# Binder mutations against a conserved phage C-terminal domain-containing protein from Sporosarcina

Target sequence: ELDVVSVIDYLNDKTTKQFNASSKATARLVTARLREGYSVFDCQKVIDTKAREWLDDPRWQKYLRPSTLFNATNFENYLEESRGIKSPASGPPKPFELDFSKGET

Starting binder: SREARRRGLQEELAEVKEMRRKAKETLGILQALGRKAGGKYADPIKQNKDYIETASTWIEEVKDELKQLN

Co-folded model of the target and the binder:
Amino acid sequence: ELDVVSVIDYLNDKTTKQFNASSKATARLVTARLREGYSVFDCQKVIDTKAREWLDDPRWQKYLRPSTLFNATNFENYLEESRGIKSPASGPPKPFELDFSKGET
Amino acid sequence: SREARRRGLQEELAEVKEMRRKAKETLGILQALGRKAGGKYADPIKQNKDYIETASTWIEEVKDELKQLN
């Protein structure tokens, strides 16, 4: 819908990328956040907050994409970061790694 | 160019698929450990489930972008 297009256009403008608002995967993610009661403005705040942190970092700029930003858990965390409620994590979410080289009691 | 973009997307797809595969492998190990140790691994299990979901959606995004280049 128009709100999804607005959010993705904003993301593309901020990141100089070309994500497609008509992609089923992308539209589903953004629509889900809007249906949960978040506004287009909330989505823009998440984009701004993470672009400020990640855009100029070659390690992290690839994570400025709908699958990362609009995943339910990630979005909620990033919005809280934009509002000063939560401190940013170091880098994007990553999987837990088992480390068998370290002893644990 | 269109060819360079396609190759870059194919490389990204392969990278994310490998990251997802590793996360799935770790999740299986954590779940096995959790069955033996009660709820000790609940947080790492959730962490990897969330990551796998993100990676799966990322994979679909890249597939869609590749389809549009055809």

All structures and effects on binding described here are computed, and none has been tested experimentally.

## 1. E12V and T57P

The starting binder is the first reference. Its E12, in helix 1, forms a salt bridge with target R65, and its T57, in helix 2, rests against target L29 and S67. In this model, E12V with T57P appears to leave the binder worse at binding the target. No reliable pose emerges. Valine cannot pair with arginine and proline tends to disrupt helices, so either could be responsible.

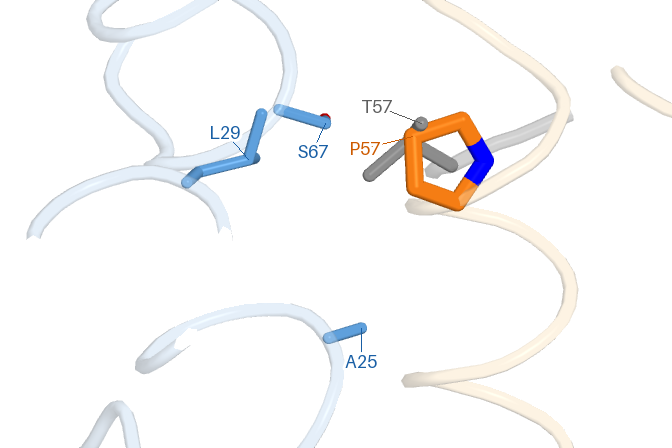
T57P overlaid on the reference pose near target A25, L29 and S67, with the old side chain gray, the new one orange and target residues blue. These views use one predicted model apiece and draw its polar contacts as dashes; the text goes by what most predictions agree on, which may be fewer bonds.

## 2. E61Q

Binder E61, in helix 2, forms a salt bridge with target R65, touches P66 and hydrogen-bonds to the backbone and side chain of S67. Incorporating E61Q is predicted to reduce affinity. Glutamine touches target S67 and hydrogen-bonds to target T26, while binder E60 pairs with target R28. These contacts apparently cannot replace the original charged network.

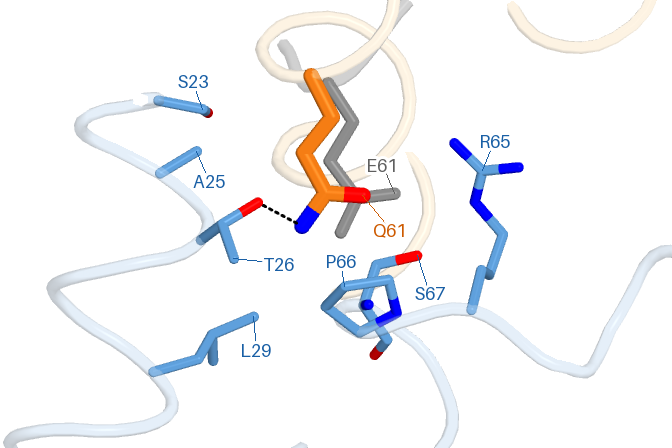
E61Q with target T26, R65, P66 and S67.

## 3. P44K and E65Q

In helix 2, binder P44 contacts target F96 and binder E65 pairs with target R65. Computed scoring places P44K with E65Q about level with the reference, which is retained. Lysine keeps the F96 contact, while glutamine only grazes target F19 and R65. This salt bridge seems dispensable, although the paired mutation could mask a cost.

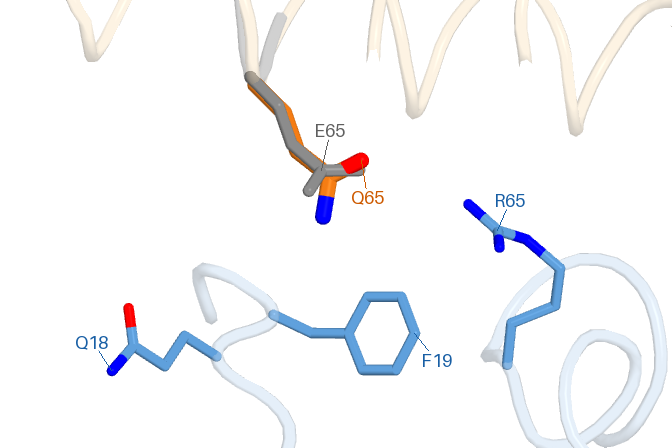
E65Q with target Q18, F19 and R65.

## 4. E53G and E61R

Binder E53, in helix 2, has no persistent target contact, whereas E61 engages target R65, P66 and S67. E53G with E61R appears to leave the modeled binder much worse at binding. Its placement is uncertain. Arginine may repel target R65, and glycine may destabilize the helix.

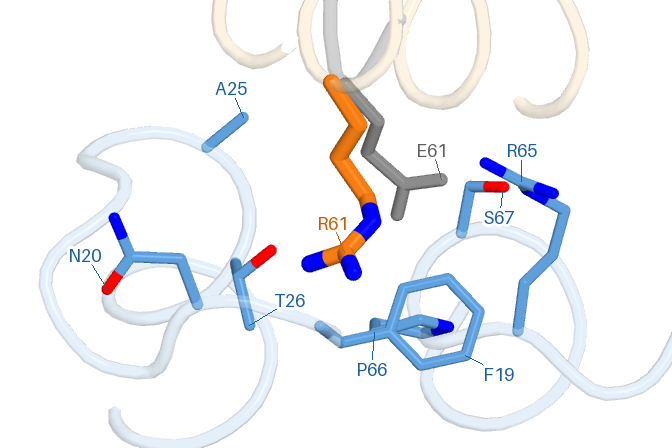
E61R overlaid on the reference pose near target R65, P66 and S67.

## 5. N48T and E60I

In helix 2, binder N48 contacts target P95 and F96 and hydrogen-bonds to the F96 backbone, while E60 only brushes target A25. Incorporating N48T and E60I is expected to boost affinity, and this design becomes the reference. Threonine makes little contact with F96, but isoleucine settles against A25. Binder T54 also gains contact with target S67, and E61 lies closer against target R65. A nonpolar partner plausibly suits alanine, though neither mutation is isolated.

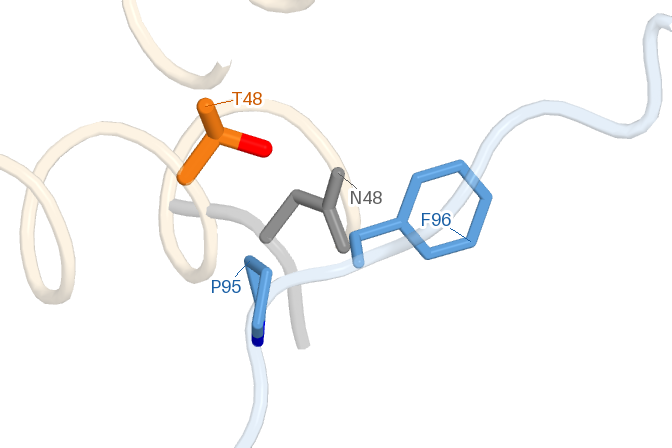
N48T with target P95 and F96.

## 6. T26I and W58E

Binder T26, in helix 1, touches target L98, and W58, in helix 2, lies against target K62, Y63 and R65. Computed scoring places T26I with W58E below the reference. The pose shifts: isoleucine meets target F100, glutamate pairs with R65, and binder I29 and L30 lose contacts with target L98 and F96, respectively. The new salt bridge may be poor compensation for the broad tryptophan ring.

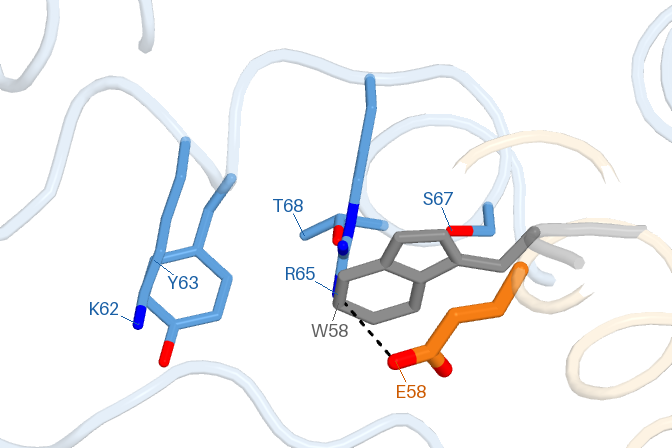
W58E with target K62, Y63 and R65.

## 7. Q47L and I60D

In helix 2, binder Q47 contacts target F96 and I60 contacts target A25. In this model, Q47L with I60D appears to leave the binder far worse at binding. Leucine finds no lasting partner, aspartate scarcely reaches A25, and the binder shifts, separating its T26 and I29 from target L98. Loosening both sites together may explain the large drop.

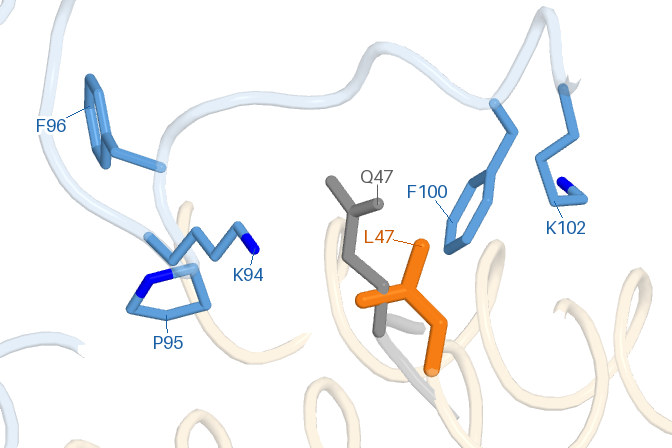
Q47L with target K94, P95 and F96.

## 8. T57W

Binder T57 touches only target S67 in the current reference. Incorporating T57W is predicted to boost affinity greatly, making this design the reference. Tryptophan spans target A25, R28, L29 and S67, probably burying a surface that threonine is too small to cover. Binder Y51 also gains contact with target P93, and T48 hydrogen-bonds to the target F96 backbone. The salt bridge from binder E15 to target K62 is lost.

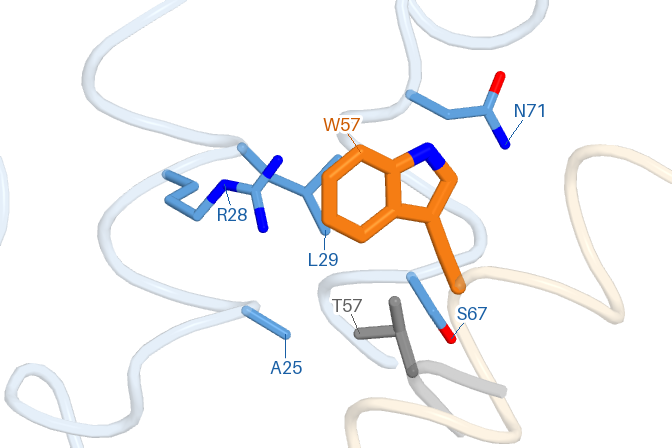
T57W with target A25, R28, L29 and S67.

## 9. I29V and E61D

Binder I29, in helix 1, contacts target L98, while E61 links target R65 and S67. Computed scoring places I29V with E61D far below the reference. Valine still touches L98. Aspartate keeps the R65 salt bridge but hydrogen-bonds to target S23 instead of S67, and binder E53 loses target N71 and T73. The shorter acid is a plausible cause, though valine may contribute.

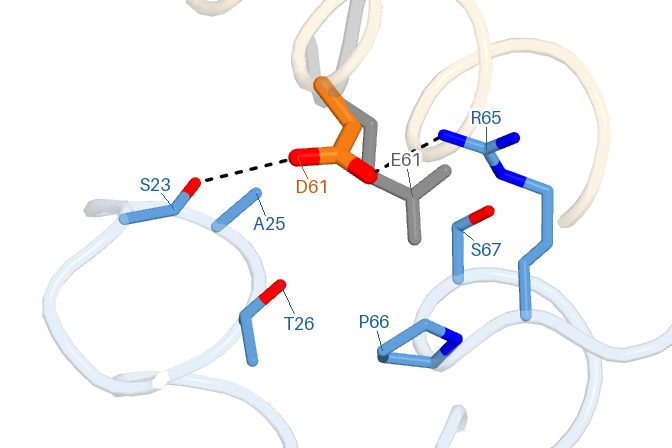
E61D with target S23, R65 and S67.

## 10. M19K and T48N

Binder M19, in helix 1, has no persistent target contact, and T48 hydrogen-bonds to the target F96 backbone. M19K with T48N appears to leave the modeled binder better at binding, and this design becomes the reference. The restored asparagine keeps the hydrogen bond and also lies against F96, which may help. Lysine sits near the similarly charged target K62, so its contacts do not explain the gain.

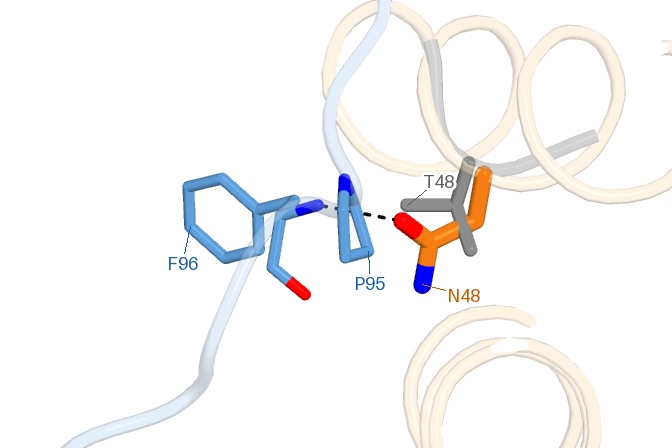
T48N with target P95 and F96.

## 11. Y51F and W57L

In helix 2, binder Y51 lies along target P93, K94 and P95, and W57 covers target A25, R28, L29 and S67. Incorporating Y51F and W57L is expected to reduce affinity. Phenylalanine preserves the tyrosine's contacts, but leucine reaches only target S67 and N71, and binder I60 loses A25. Reduced coverage at position 57 is the likelier cause.

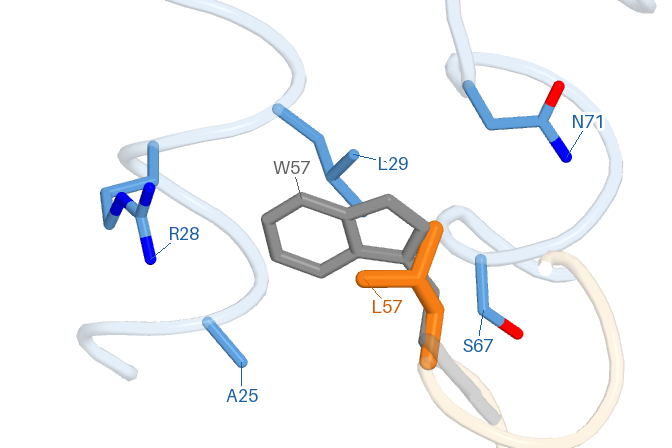
W57L with target A25, R28, L29, S67 and N71.

## 12. W57D and E61K

Binder W57 covers the patch around target L29, and E61 engages target R65 and S67. Computed scoring places W57D with E61K far below the reference. The binder adopts a different pose, with aspartate meeting target W60, K62, Y63 and P92, and lysine touching P92. Losing the ring while reversing the charge beside R65 probably undermines the original arrangement.

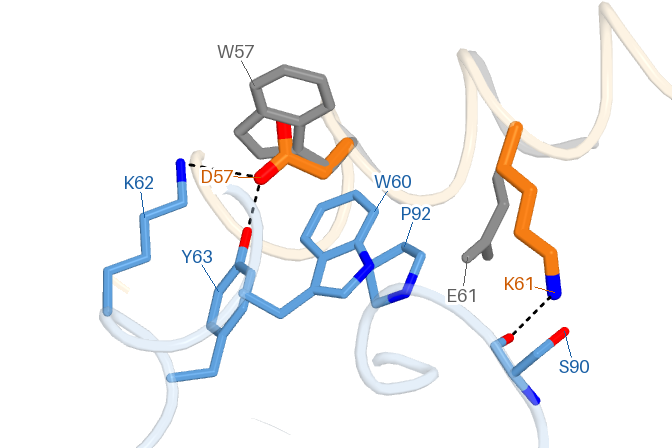
W57D and E61K near target W60, K62, Y63 and P92, with the reference binder overlaid on the new pose.

## 13. E53D and T54I

Binder E53 now touches target N71 and hydrogen-bonds to T73. Neighboring binder T54 touches target T68 and hydrogen-bonds to N71 and N74. In this model, E53D with T54I appears to leave the binder much worse at binding. Aspartate bonds to N71 instead of T73, and isoleucine contacts target N71 and P93 without hydrogen bonds. This polar patch likely needs the glutamate's reach, the threonine's hydroxyl, or both.

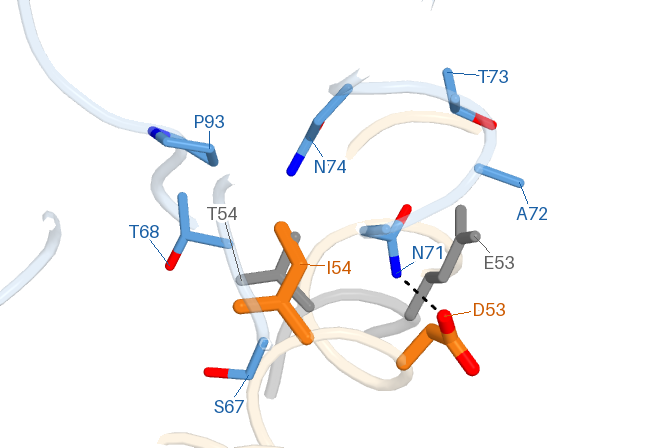
E53D and T54I with target T68, N71, T73, N74 and P93.

## 14. E12M

Binder E12 forms a salt bridge with target R65. Incorporating E12M is predicted to reduce affinity sharply. The model yields no dependable pose. Methionine has similar length but no charge, suggesting that this salt bridge helps position the binder, consistent with design 1.

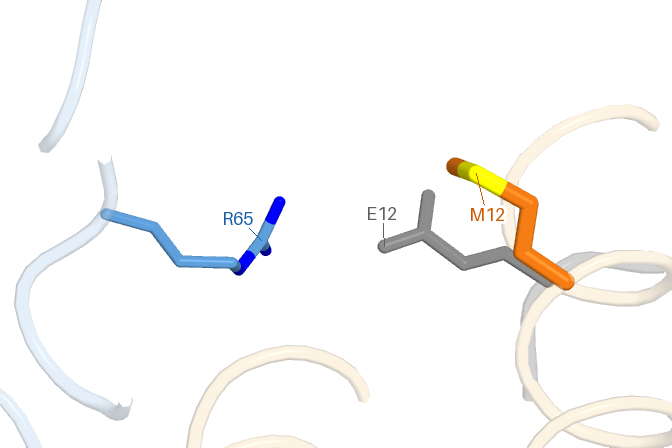
E12M overlaid on the reference pose near target R65.

## 15. L33A and E53L

Binder L33, in helix 1, makes no sustained target contact, while E53 engages target N71 and T73. Computed scoring places L33A with E53L far below the reference. Alanine likewise has no target partner, and leucine touches N71 but cannot hydrogen-bond to T73. That lost bond may matter, although alanine could also loosen the binder's own fold.

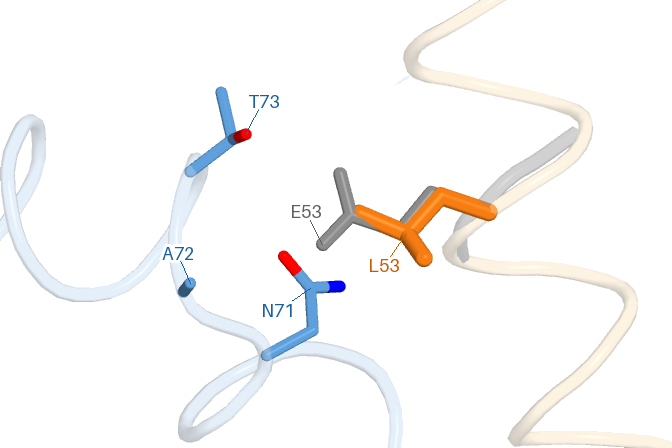
E53L with target N71, A72 and T73.

## 16. Q47N

Binder Q47 hydrogen-bonds to the target K94 backbone and touches F96. Q47N appears to leave the modeled binder worse at binding. Asparagine only grazes K94, binder N48 loses its close fit against F96, and Y51 loses target P93 and K94. The shorter amide seems unable to hold this target loop in place.

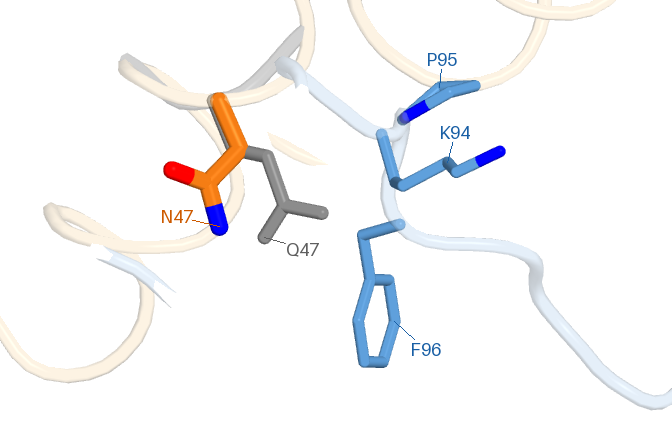
Q47N with target K94, P95 and F96.

## 17. D64Y

Binder D64, in helix 2, hydrogen-bonds to target S23 and the backbone of K24 and A25, and rests against K24. Incorporating D64Y is expected to reduce affinity. Tyrosine merely touches S23, although binder E15 regains its salt bridge with target K62. A small carboxylate probably suits the backbone amides at the start of this target helix better than a bulky ring.

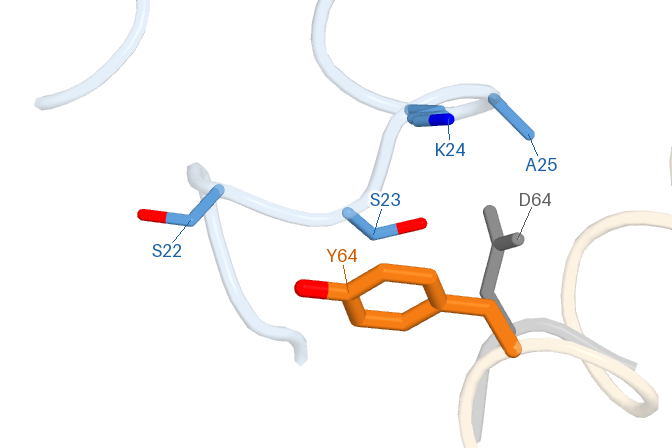
D64Y with target S23, K24 and A25.

## 18. E61D

Binder E61 pairs with target R65 and hydrogen-bonds to the backbone and side chain of S67. Computed scoring places E61D far below the reference. Aspartate retains the salt bridge but hydrogen-bonds to target S23 and T26 instead of S67. Here the mutation stands alone, indicating that charge is insufficient without the length to reach S67.

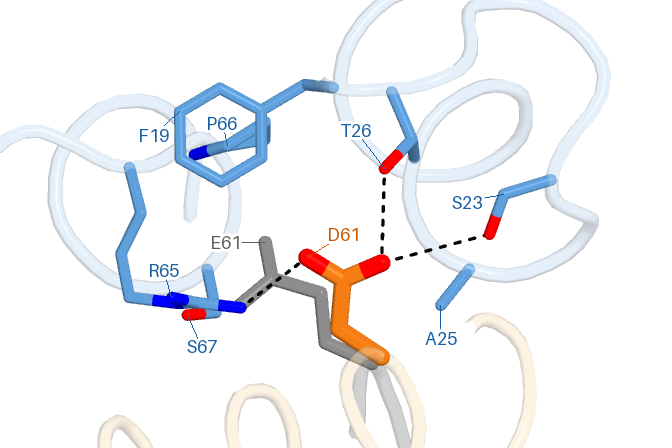
E61D with target S23, T26, R65 and S67.

## 19. E53M and I60V

Binder E53 engages target N71 and T73, and I60 contacts target A25. In this model, E53M with I60V appears to leave the binder far worse at binding. No trustworthy pose is obtained. Methionine lacks the carboxylate that bonds to T73, and valine has less reach toward A25, but their effects cannot be separated.

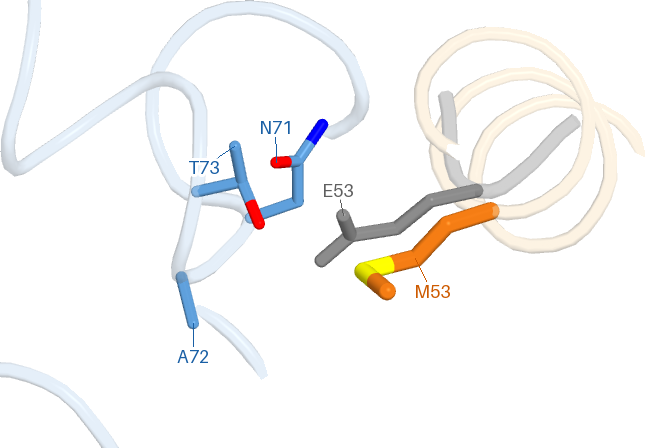
E53M overlaid on the reference pose near target N71, A72 and T73.

## Final design and target preferences

Design 10 is the best overall, with a confidently modeled interface and much better predicted binding than the starting binder. It carries M19K, T57W and E60I, with position 48 returned to asparagine.

Final binder: SREARRRGLQEELAEVKEKRRKAKETLGILQALGRKAGGKYADPIKQNKDYIETASWWIIEVKDELKQLN

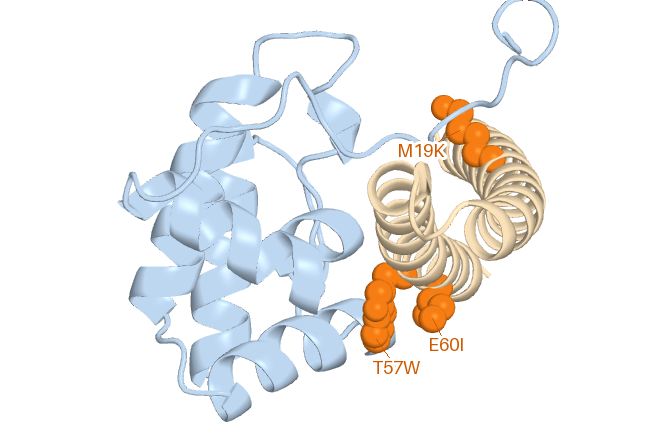
The final complex, with the target pale blue, the binder pale orange and side chains that differ from the start as orange spheres.

The predictions favor a large aromatic side chain at binder position 57, covering target A25, R28, L29 and S67. They also favor glutamate at binder positions 12 and 61 to pair with target R65, with E61 reaching S67 as well. Binder D64 suits the backbone of target K24 and A25, and Q47 has the length to bond to the target K94 backbone. Single mutations support each of these preferences.

Paired mutations give weaker support for polar E53 and T54 against target N71, T73 and N74, a nonpolar I60 against target A25, and W58 against target K62, Y63 and R65. Binder N48 and Y51, together with T26, I29 and L30, hold the target loop from P93 to L98 in the model. Binder positions 44 and 65 appear more tolerant, and the contribution of K19 is unresolved.

The predictions argue against neutralizing E12 or E61, shortening Q47 or E61, and replacing D64 with a bulky ring. Less directly, they disfavor positive charge at position 61, smaller side chains at 57 or 58, and nonpolar residues at 53 or 54.